The target is the enamine deaminase RidA from an unclassified Chloroflexota bacterium.

Target sequence: MPDRQLYSTRTKWEFQIGYSRAVRDGEHVRLAGTAGLDDNGAPVPGGAAAQMRRAFEIAERALKEVGARFEDVVMTRIYVKDATDIMDVSVVHGEVFRDIRPATTIVQAGFVDPGILVEIEMEALVRH

Starting nanobody, numbered sequentially rather than by an antibody scheme: EVQLVESGGGLVQAGGSLRLSCVASGIDIRKYSMAWYRQPPGNERDWVATIIRRAISYADSVKGRFTVSRDNAKNTLYLQMNSLEPEDTATYYCWDNYHDIWGQGTLVTVSS

Folding the sequences together gives this model.
């Protein structure tokens, strides 16, 4: 079997539907969609930009746990609830990734939790 | 070894200003998320502000009064605190999210 690292926050939801926060398989890292949630699982206040910044905090910890950093990120996918927030979340993305410049997709999407305004997926490639 | 050292705390009158410093060694602070937290006497640590590369967030209670900045040449993170209120009295900590390293803290006391 390939050497595969799974990162989990050990919530019962992760076990119930069988998913990980992050997966590393060799050089390849994939982060599950990450929303800007506080420690109780509620979306942080302050709008889409605030949620995006919180999502990046969570993503950075997930990357660390599988031996990656923002500099290793090659693809980001951003899901935004309201098209009027696209510019704000894009500005935050640029504040983090300006010098890294991953391939990036931004789309409008619906979320089950109506308080979630933005969610981000990432792929990274870790050099040996 | 990663180390964070806060300084600049002290006694200040309400309405006053103070600038805290967090000098980092063993890391390049431009590359990692850094944060300021504060612990009021007898209470838990509260989040104050986070900087993720160039993205900066503030707690609602300090927004508009506190400003985070960096001096990259000195590898130092700053917290400029203006319009201080007695409720801002706390020990202030610098935190490196990626390495989960805290400084020793610096005490800020705001008198009425």
């Amino acid at each position: 079997m390939p050497d595969r690292q799974l990162y989990s926050t050990r919530t019962k939801w992760e076990f119930q539907i069988g998913y990980s926060r992050a997966v590393r398989d060799g050089e390849h890292v994939r982060l599950a969609g990450t929303a800007g949630l506080d420690d109780n699982g509620a979306p942080v206040p302050g709008g889409a930009a605030a949620q995006m910044r919180r999502a990046f905090e969570i993503a950075e910890r997930a990357l660390k746990e599988v031996g990656a950093r923002f500099e290793d990120v090659v693809m980001t996918r951003i899901y935004v609830k309201d098209a009027t927030d696209i510019m704000d979340v894009s500005v935050v993305h640029g504040e983090v990734f300006r010098d890294i410049r991953p391939a990036t997709t931004i789309v409008q999407a619906g979320f089950v939790d109506p308080g979630i305004l933005v969610e981000i997926e990432m792929e990274a490639l870790v050099r040996h | 070894e990663v180390q964070l050292v806060e300084s600049g705390g002290g006694l200040v009158q309400a309405g006053g200003s103070l600038r805290l410093s967090c000098v980092a060694s063993g890391i390049d602070i431009r590359k990692y998320s850094m944060a300021w937290y504060r612990q009021p006497p007898g209470n838990e640590r509260d989040w104050v502000a986070t900087i993720i590369r160039r993205a900066i967030s503030y707690a609602d209670s300090v927004k508009g009064r506190f400003t985070v900045s960096r001096d990259n040449a000195k590898n130092t993170l700053y917290l400029q605190m203006n319009s201080l209120e007695p409720e801002d009295t706390a020990t202030y900590y610098c935190w490196d999210n990626y390495h989960d390293i805290w400084g020793q803290g610096t005490l800020v006391t705001v008198s009425s």

All structures here are computed, and every statement about binding rests on a prediction for the interface, not on a measurement.

## Candidate 1: Y32P/Y98V

Swapping Y32P in CDR1 and Y98V in CDR3 leaves the ranking essentially unchanged, so the starting design remains the running best. Binder Y32 lies against target R69, whereas proline only grazes target E60. Valine keeps Y98's contacts with target E60 and K64 but gives up R69 and the hydrogen bonds to K64 and the A68 backbone. The two tyrosines appear dispensable, although opposing effects could cancel.

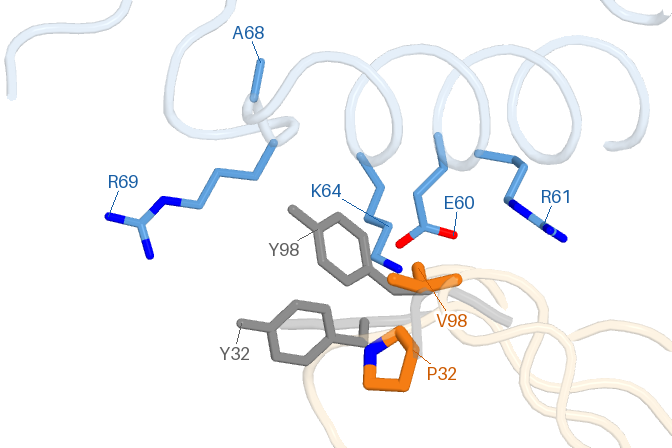
Y32P/Y98V near target E60, R61, K64, A68 and R69, with old side chains in gray, new ones in orange and target residues in blue. Here and below, any dashes link polar atoms that lie close in one sampled model; a bond that most other predictions lack is treated as absent in the text.

## Candidate 2: A55V/Y98K

A55V/Y98K ranks far worse than the starting design, and no reliable binding mode emerges. Binder A55, in CDR2, sits against target R53 and E95, where a branched valine may not fit. Lysine at 98 would bring positive charge close to target K64 and R69. Either swap could be responsible.

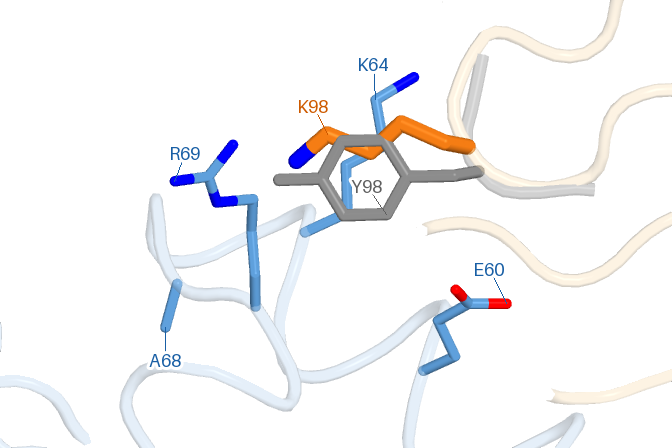
Y98K laid onto the earlier design's pose, with target E60, K64, A68 and R69.

## Candidate 3: Y98Q

Y98Q alone is expected to enhance affinity and becomes the running best. Glutamine retains only the contact with target K64. Meanwhile binder Y32 settles against target E60 and K64, and binder R53 reaches target F70. Binder I52 loses target F56 and E57, and binder R54 loses its backbone hydrogen bond to target E95. A slimmer, neutral residue may leave room for Y32, but this mix of gains and losses does not clearly explain the improvement.

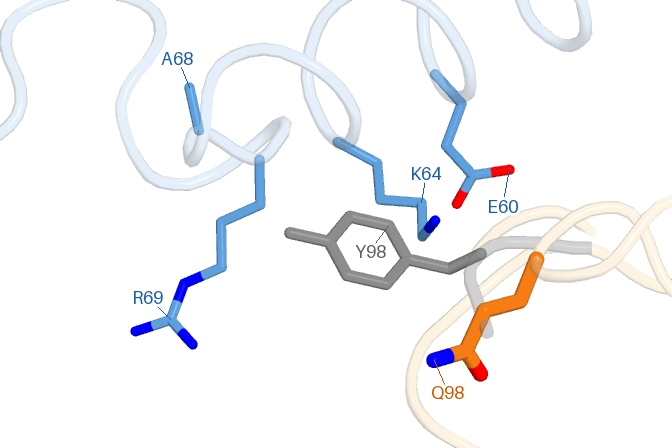
Y98Q with target E60, K64, A68 and R69.

## Candidate 4: I52Y

The CDR2 swap I52Y is computed to be strongly unfavorable against the Y98Q design. Binder I52 rests on target F70 and V96, a hydrophobic patch among charged helical residues. With tyrosine, the complex cannot be modelled with confidence, suggesting that the patch suits a compact aliphatic group better than a long ring with a polar tip.

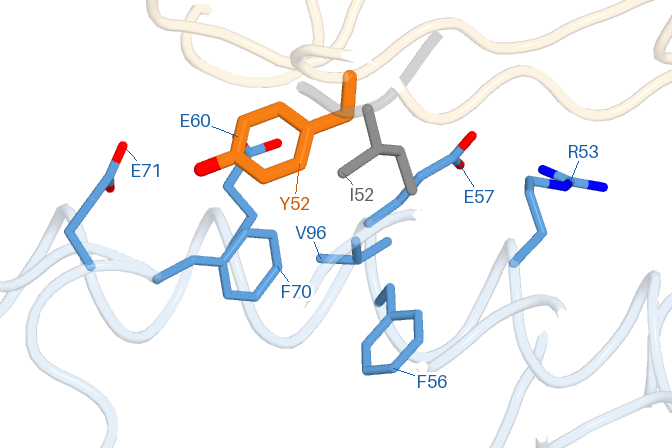
I52Y laid onto the earlier design's pose, with target R53, F56, E57, E60, F70, E71 and V96.

## Candidate 5: R53Y/Q98Y

Combining R53Y in CDR2 with the reversion Q98Y gives a much poorer predicted binder, whose placement is uncertain. Binder R53 forms a salt bridge with target E71, hydrogen-bonds to the V96 backbone and lies along F70, V96 and I100. Tyrosine cannot supply that charge. Since Y98 is compatible with a defined pose in the starting design, R53Y is the likelier cause, though it is not isolated here.

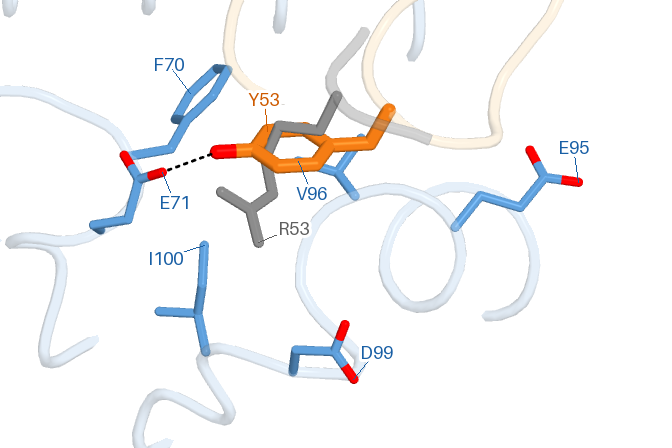
R53Y with target F70, E71, E95, V96, D99 and I100.

## Candidate 6: S57A

S57A, in CDR2, is predicted to destabilize the complex severely, leaving no trustworthy pose. Binder S57 touches target R53, and alanine removes only its hydroxyl. That one contact does not account for so large an effect, though a polar group may be preferred beside the target's arginine.

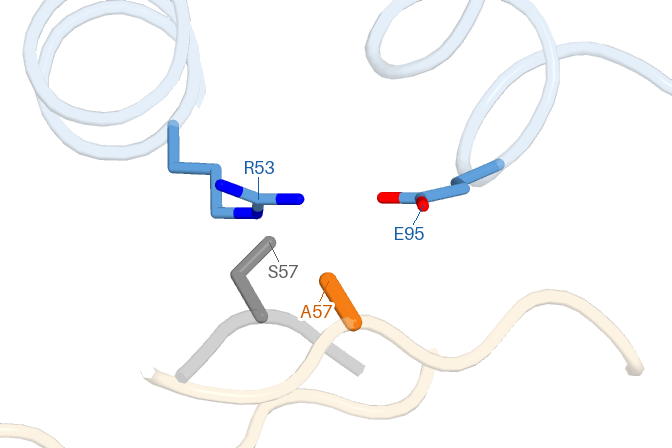
S57A with target R53 and E95.

## Candidate 7: S33Q

With S33Q in CDR1, the design ranks far below the running best. Binder S33 hydrogen-bonds to target E60 through both its backbone and its hydroxyl, an arrangement that holds the loop close to the helix. Glutamine can also donate hydrogen bonds but is probably too long for this geometry, and the variant finds no convincing placement.

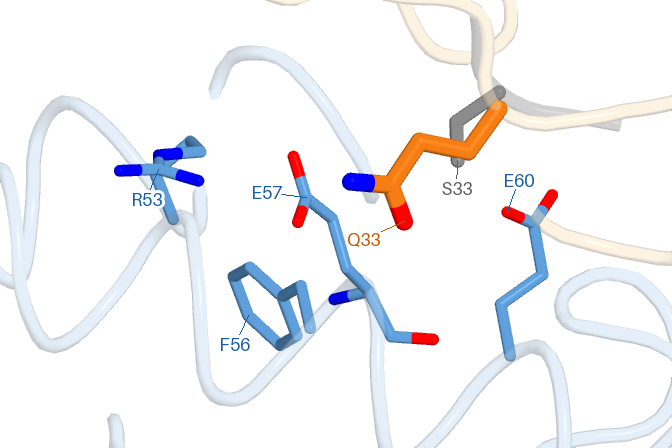
S33Q laid onto the earlier design's pose, with target R53, F56, E57 and E60.

## Candidate 8: I56V

The CDR2 swap I56V is computed to be about neutral and is not carried forward. Binder I56 has no persistent target contact in the running best, and valine merely brushes target R53. Trimming one carbon from a side chain so little involved would be expected to matter little.

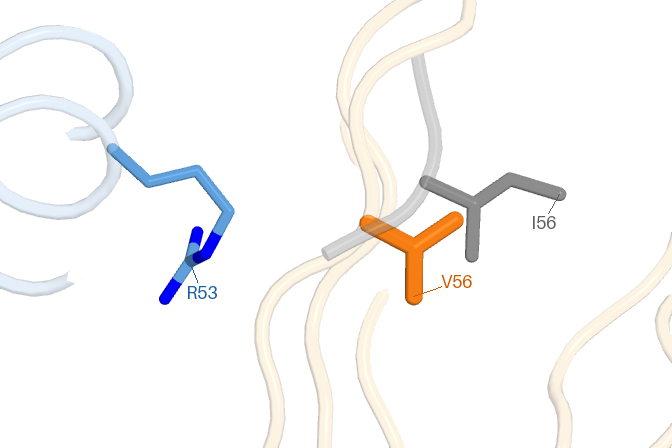
I56V with target R53.

## Candidate 9: R53T

R53T is expected to reduce affinity sharply, and the model no longer settles on a binding mode. Threonine is neutral and much shorter than arginine. It presumably can neither pair with target E71 nor reach the V96 backbone, and it offers less surface to F70 and I100.

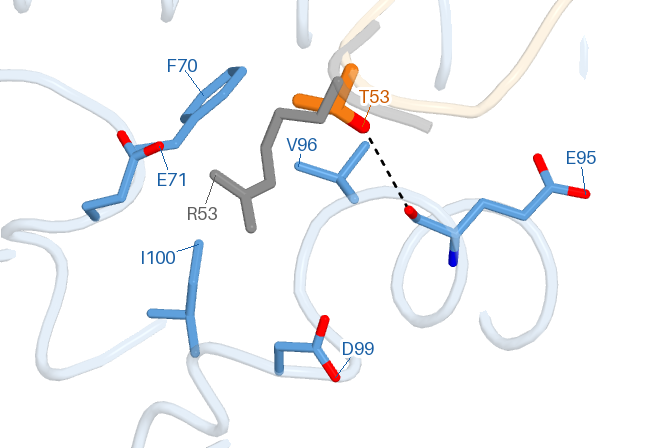
R53T with target F70, E71, E95, V96, D99 and I100.

## Candidate 10: R53H

Histidine at the same binder position, R53H, also ranks far worse, with no dependable pose. Its ring can donate a hydrogen bond, but it is shorter than arginine and mostly uncharged at neutral pH. Polarity alone seems unable to replace the salt bridge to target E71.

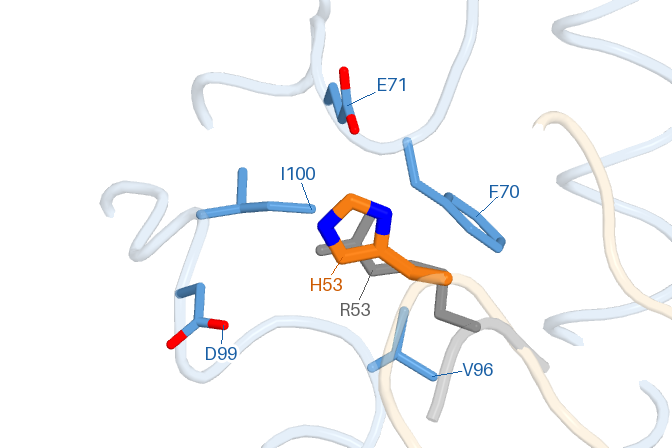
R53H with target F70, E71, V96, D99 and I100.

## Candidate 11: R53G

R53G is a much poorer predicted binder than the running best and cannot be placed reliably. Glycine removes both the charged tip that meets target E71 and the stem that covers F70, V96 and I100. It may also loosen CDR2. Relieving bulk here brings no apparent benefit.

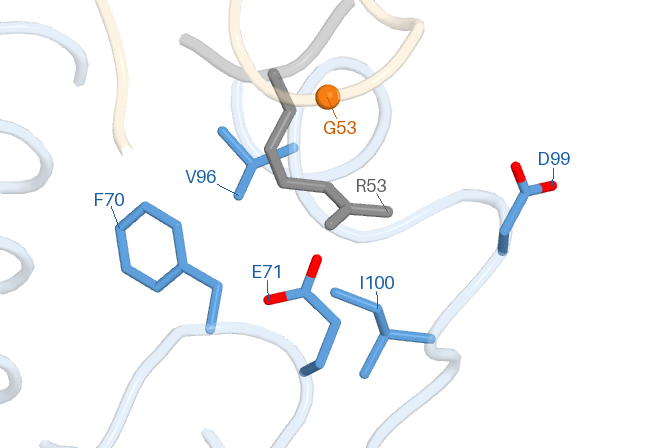
R53G with target F70, E71, V96, D99 and I100.

## Candidate 12: T50E

The swap T50E, at the start of CDR2, is computed to be highly unfavorable. Binder T50 contacts target R53 and E57 and hydrogen-bonds to the latter. Glutamate might pair with that arginine, but it would also put a longer, negatively charged side chain next to E57. Repulsion or crowding could explain why no well-defined complex results.

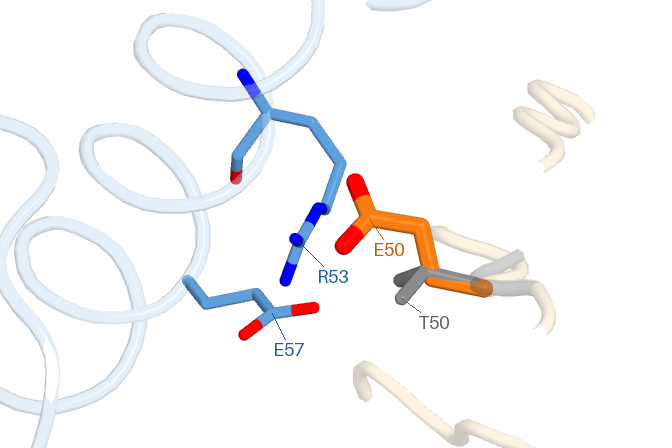
T50E laid onto the earlier design's pose, with target R53 and E57.

## Candidate 13: W95H

W95H, at the base of CDR3, ranks much worse and leaves the binding mode unresolved. Binder W95 presents a broad ring to target E57, and histidine would cover less of that surface. The tryptophan may also support the nanobody's own loops, an effect that target contacts would not reveal.

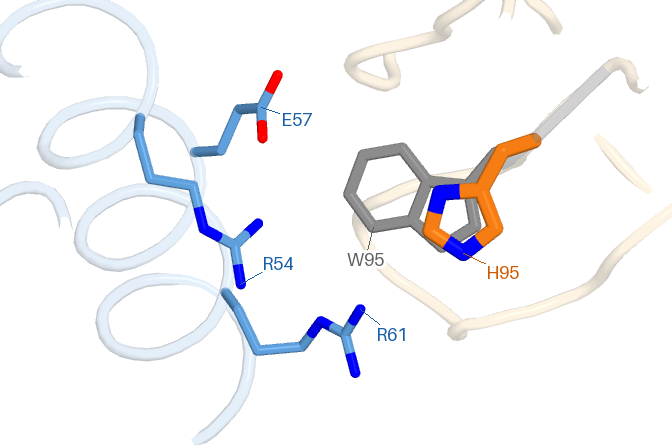
W95H laid onto the earlier design's pose, with target R54, E57 and R61.

## Candidate 14: D100R

Reversing a CDR3 charge with D100R is predicted to destabilize the complex greatly. Binder D100 lies against target R61 and forms a salt bridge with it. Arginine would turn that attraction into repulsion, a plausible reason why the variant has no credible pose.

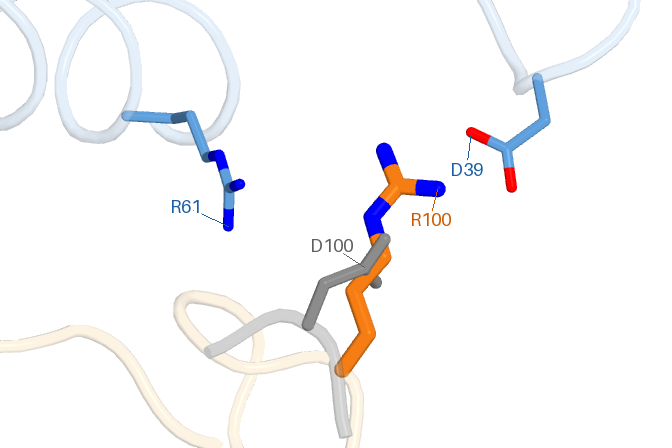
D100R with target D39 and R61.

## Candidate 15: R53W

R53W is expected to reduce affinity substantially, again without a reliable structure of the complex. Tryptophan offers ample hydrophobic surface for target F70, V96 and I100, but it is rigid and has no charge for E71. Small, polar and aromatic replacements all rank poorly at binder position 53, which suggests that arginine's reach, flexibility and charge are needed together.

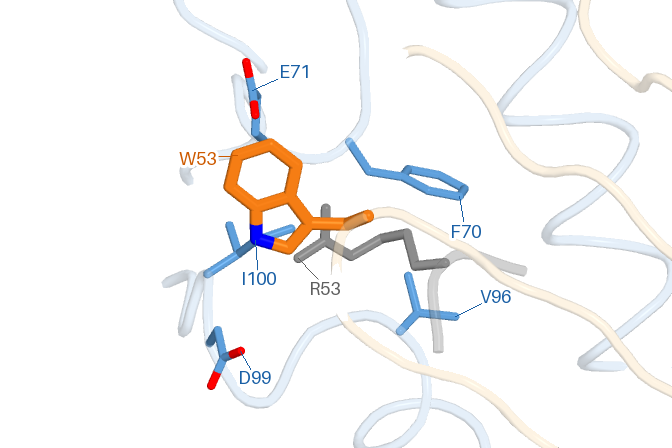
R53W with target F70, E71, V96, D99 and I100.

## Candidate 16: Y32W

Y32W ranks better than the Y98Q design, making Y32W/Y98Q the running best. Tryptophan keeps the tyrosine's contacts with target E60 and K64 and extends to R69 in the adjoining loop. Binder I52 also regains target F56. The larger ring probably covers more of the aliphatic stems of these charged residues, and aromatic faces are generally good partners for lysine and arginine.

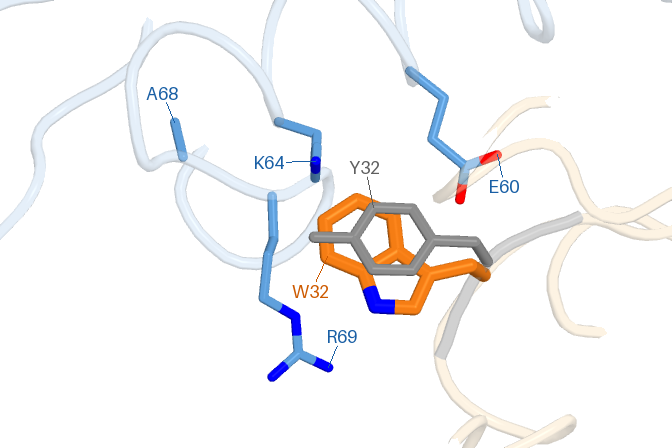
Y32W with target E60, K64, A68 and R69.

## Candidate 17: K31S/S57R

Together, K31S in CDR1 and S57R in CDR2 are predicted to stabilize the complex markedly, and both join the running best. Binder K31 sits against the like-charged target R69, whereas serine removes that charge and only skims E60, R69 and E71. Binder R57 keeps the serine's contact with target R53 and adds a salt bridge to target E57. It also lies against target R54, despite their shared charge.

The pose shifts. Binder I52 regains target E57, and binder R54 recovers its contact and backbone hydrogen bond with target E95. Binder W47 and T50 leave target R53, and T50 loses its hydrogen bond to target E57. Relieved repulsion and the new salt bridge are both plausible contributors, but neither swap is tested alone.

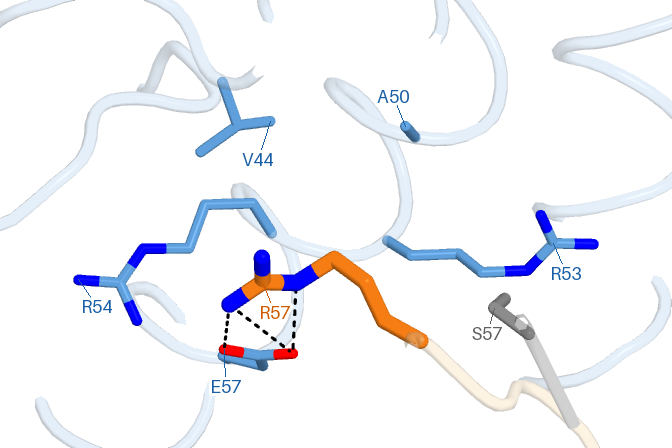
S57R with target V44, A50, R53, R54 and E57.

## Candidate 18: R54G

Against this new running best, the CDR2 swap R54G ranks far worse. Binder R54 forms a salt bridge with target D99, lies along E95 and the like-charged R98, and shares a backbone hydrogen bond with E95. Glycine keeps no lasting target contact, and the nanobody adopts a different pose. Even the backbone bond disappears, so the side chain probably helps anchor this part of the loop.

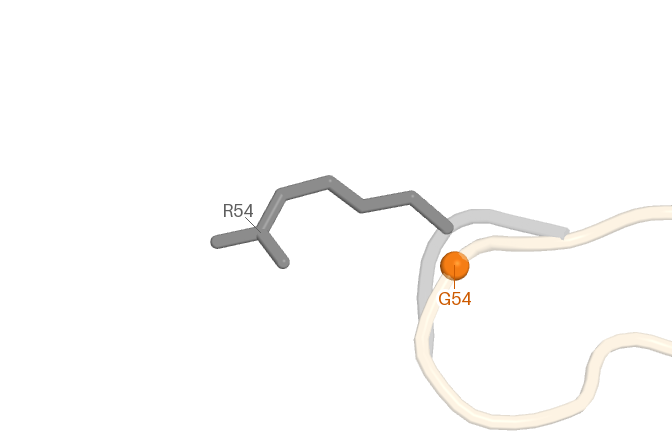
R54G with the old binder laid onto the new pose, where no target residue is close enough to be drawn.

## Candidate 19: T50V/Q98A

T50V/Q98A is a much poorer predicted binder and is not kept. Valine contacts target E57 as threonine does, and alanine rests against target E60 and K64, where glutamine only grazes K64. Binder N97 loses its backbone hydrogen bond to target K64 but gains bonds to E57 and R61, while binder R57 reaches target A50. These contacts do not explain the large drop. Both swaps remove a polar group, but their effects cannot be separated.

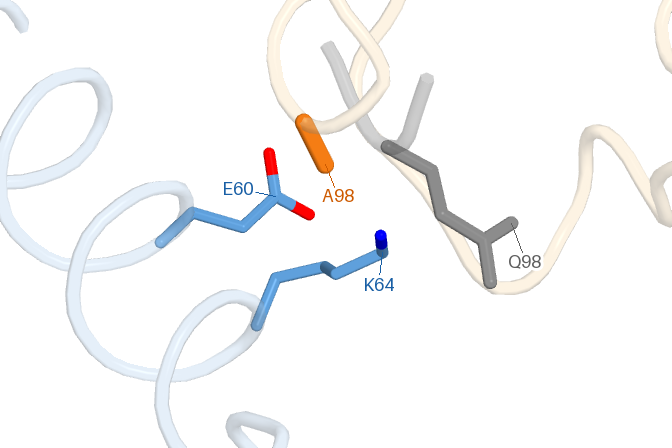
Q98A with the old binder laid onto the new pose, beside target E60 and K64.

## The resulting design

The overall best is candidate 17, which carries K31S/Y32W/S57R/Y98Q. It ranks far better than the starting design, and its interface is predicted with confidence.

Final sequence: EVQLVESGGGLVQAGGSLRLSCVASGIDIRSWSMAWYRQPPGNERDWVATIIRRAIRYADSVKGRFTVSRDNAKNTLYLQMNSLEPEDTATYYCWDNQHDIWGQGTLVTVSS

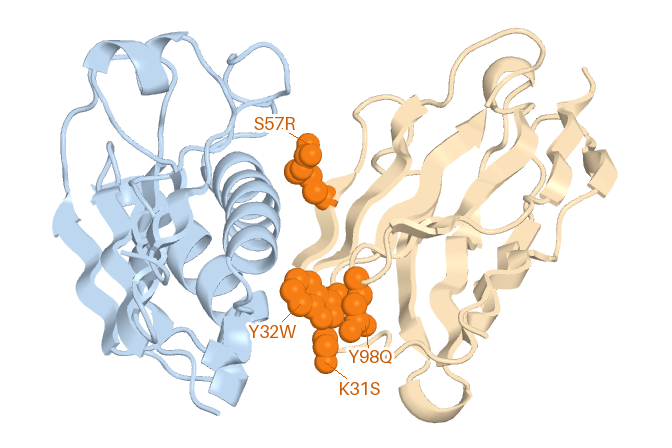
The whole final complex, with the target in pale blue, the binder in pale orange and side chains that differ from the start as orange spheres.

The predictions favor a binder that matches the charges on this largely helical surface while covering its small hydrophobic patch. CDR2 carries much of the interface. It presents arginine at 53 to target E71, V96 and I100, arginine at 54 to target E95 and D99, and a compact isoleucine at 52 to target F56 and F70. Arginine at binder 57, facing target E57, is favored in combination with a neutral serine at 31 near target R69.

Around target E60 and K64, the preferred binder residues are a large aromatic at 32, a small hydrogen-bonding serine at 33, and glutamine rather than tyrosine at 98, with N97 supplying further hydrogen bonds. The predictions also favor retaining binder T50, W95 and the acidic D100, while position 56 tolerates valine.

They disfavor replacing binder R53 or R54, enlarging residues 33 or 52, placing alanine at 57, and putting like charges opposite target E57 from position 50 or target R61 from position 100. A longer list of contacts does not by itself make a better predicted binder.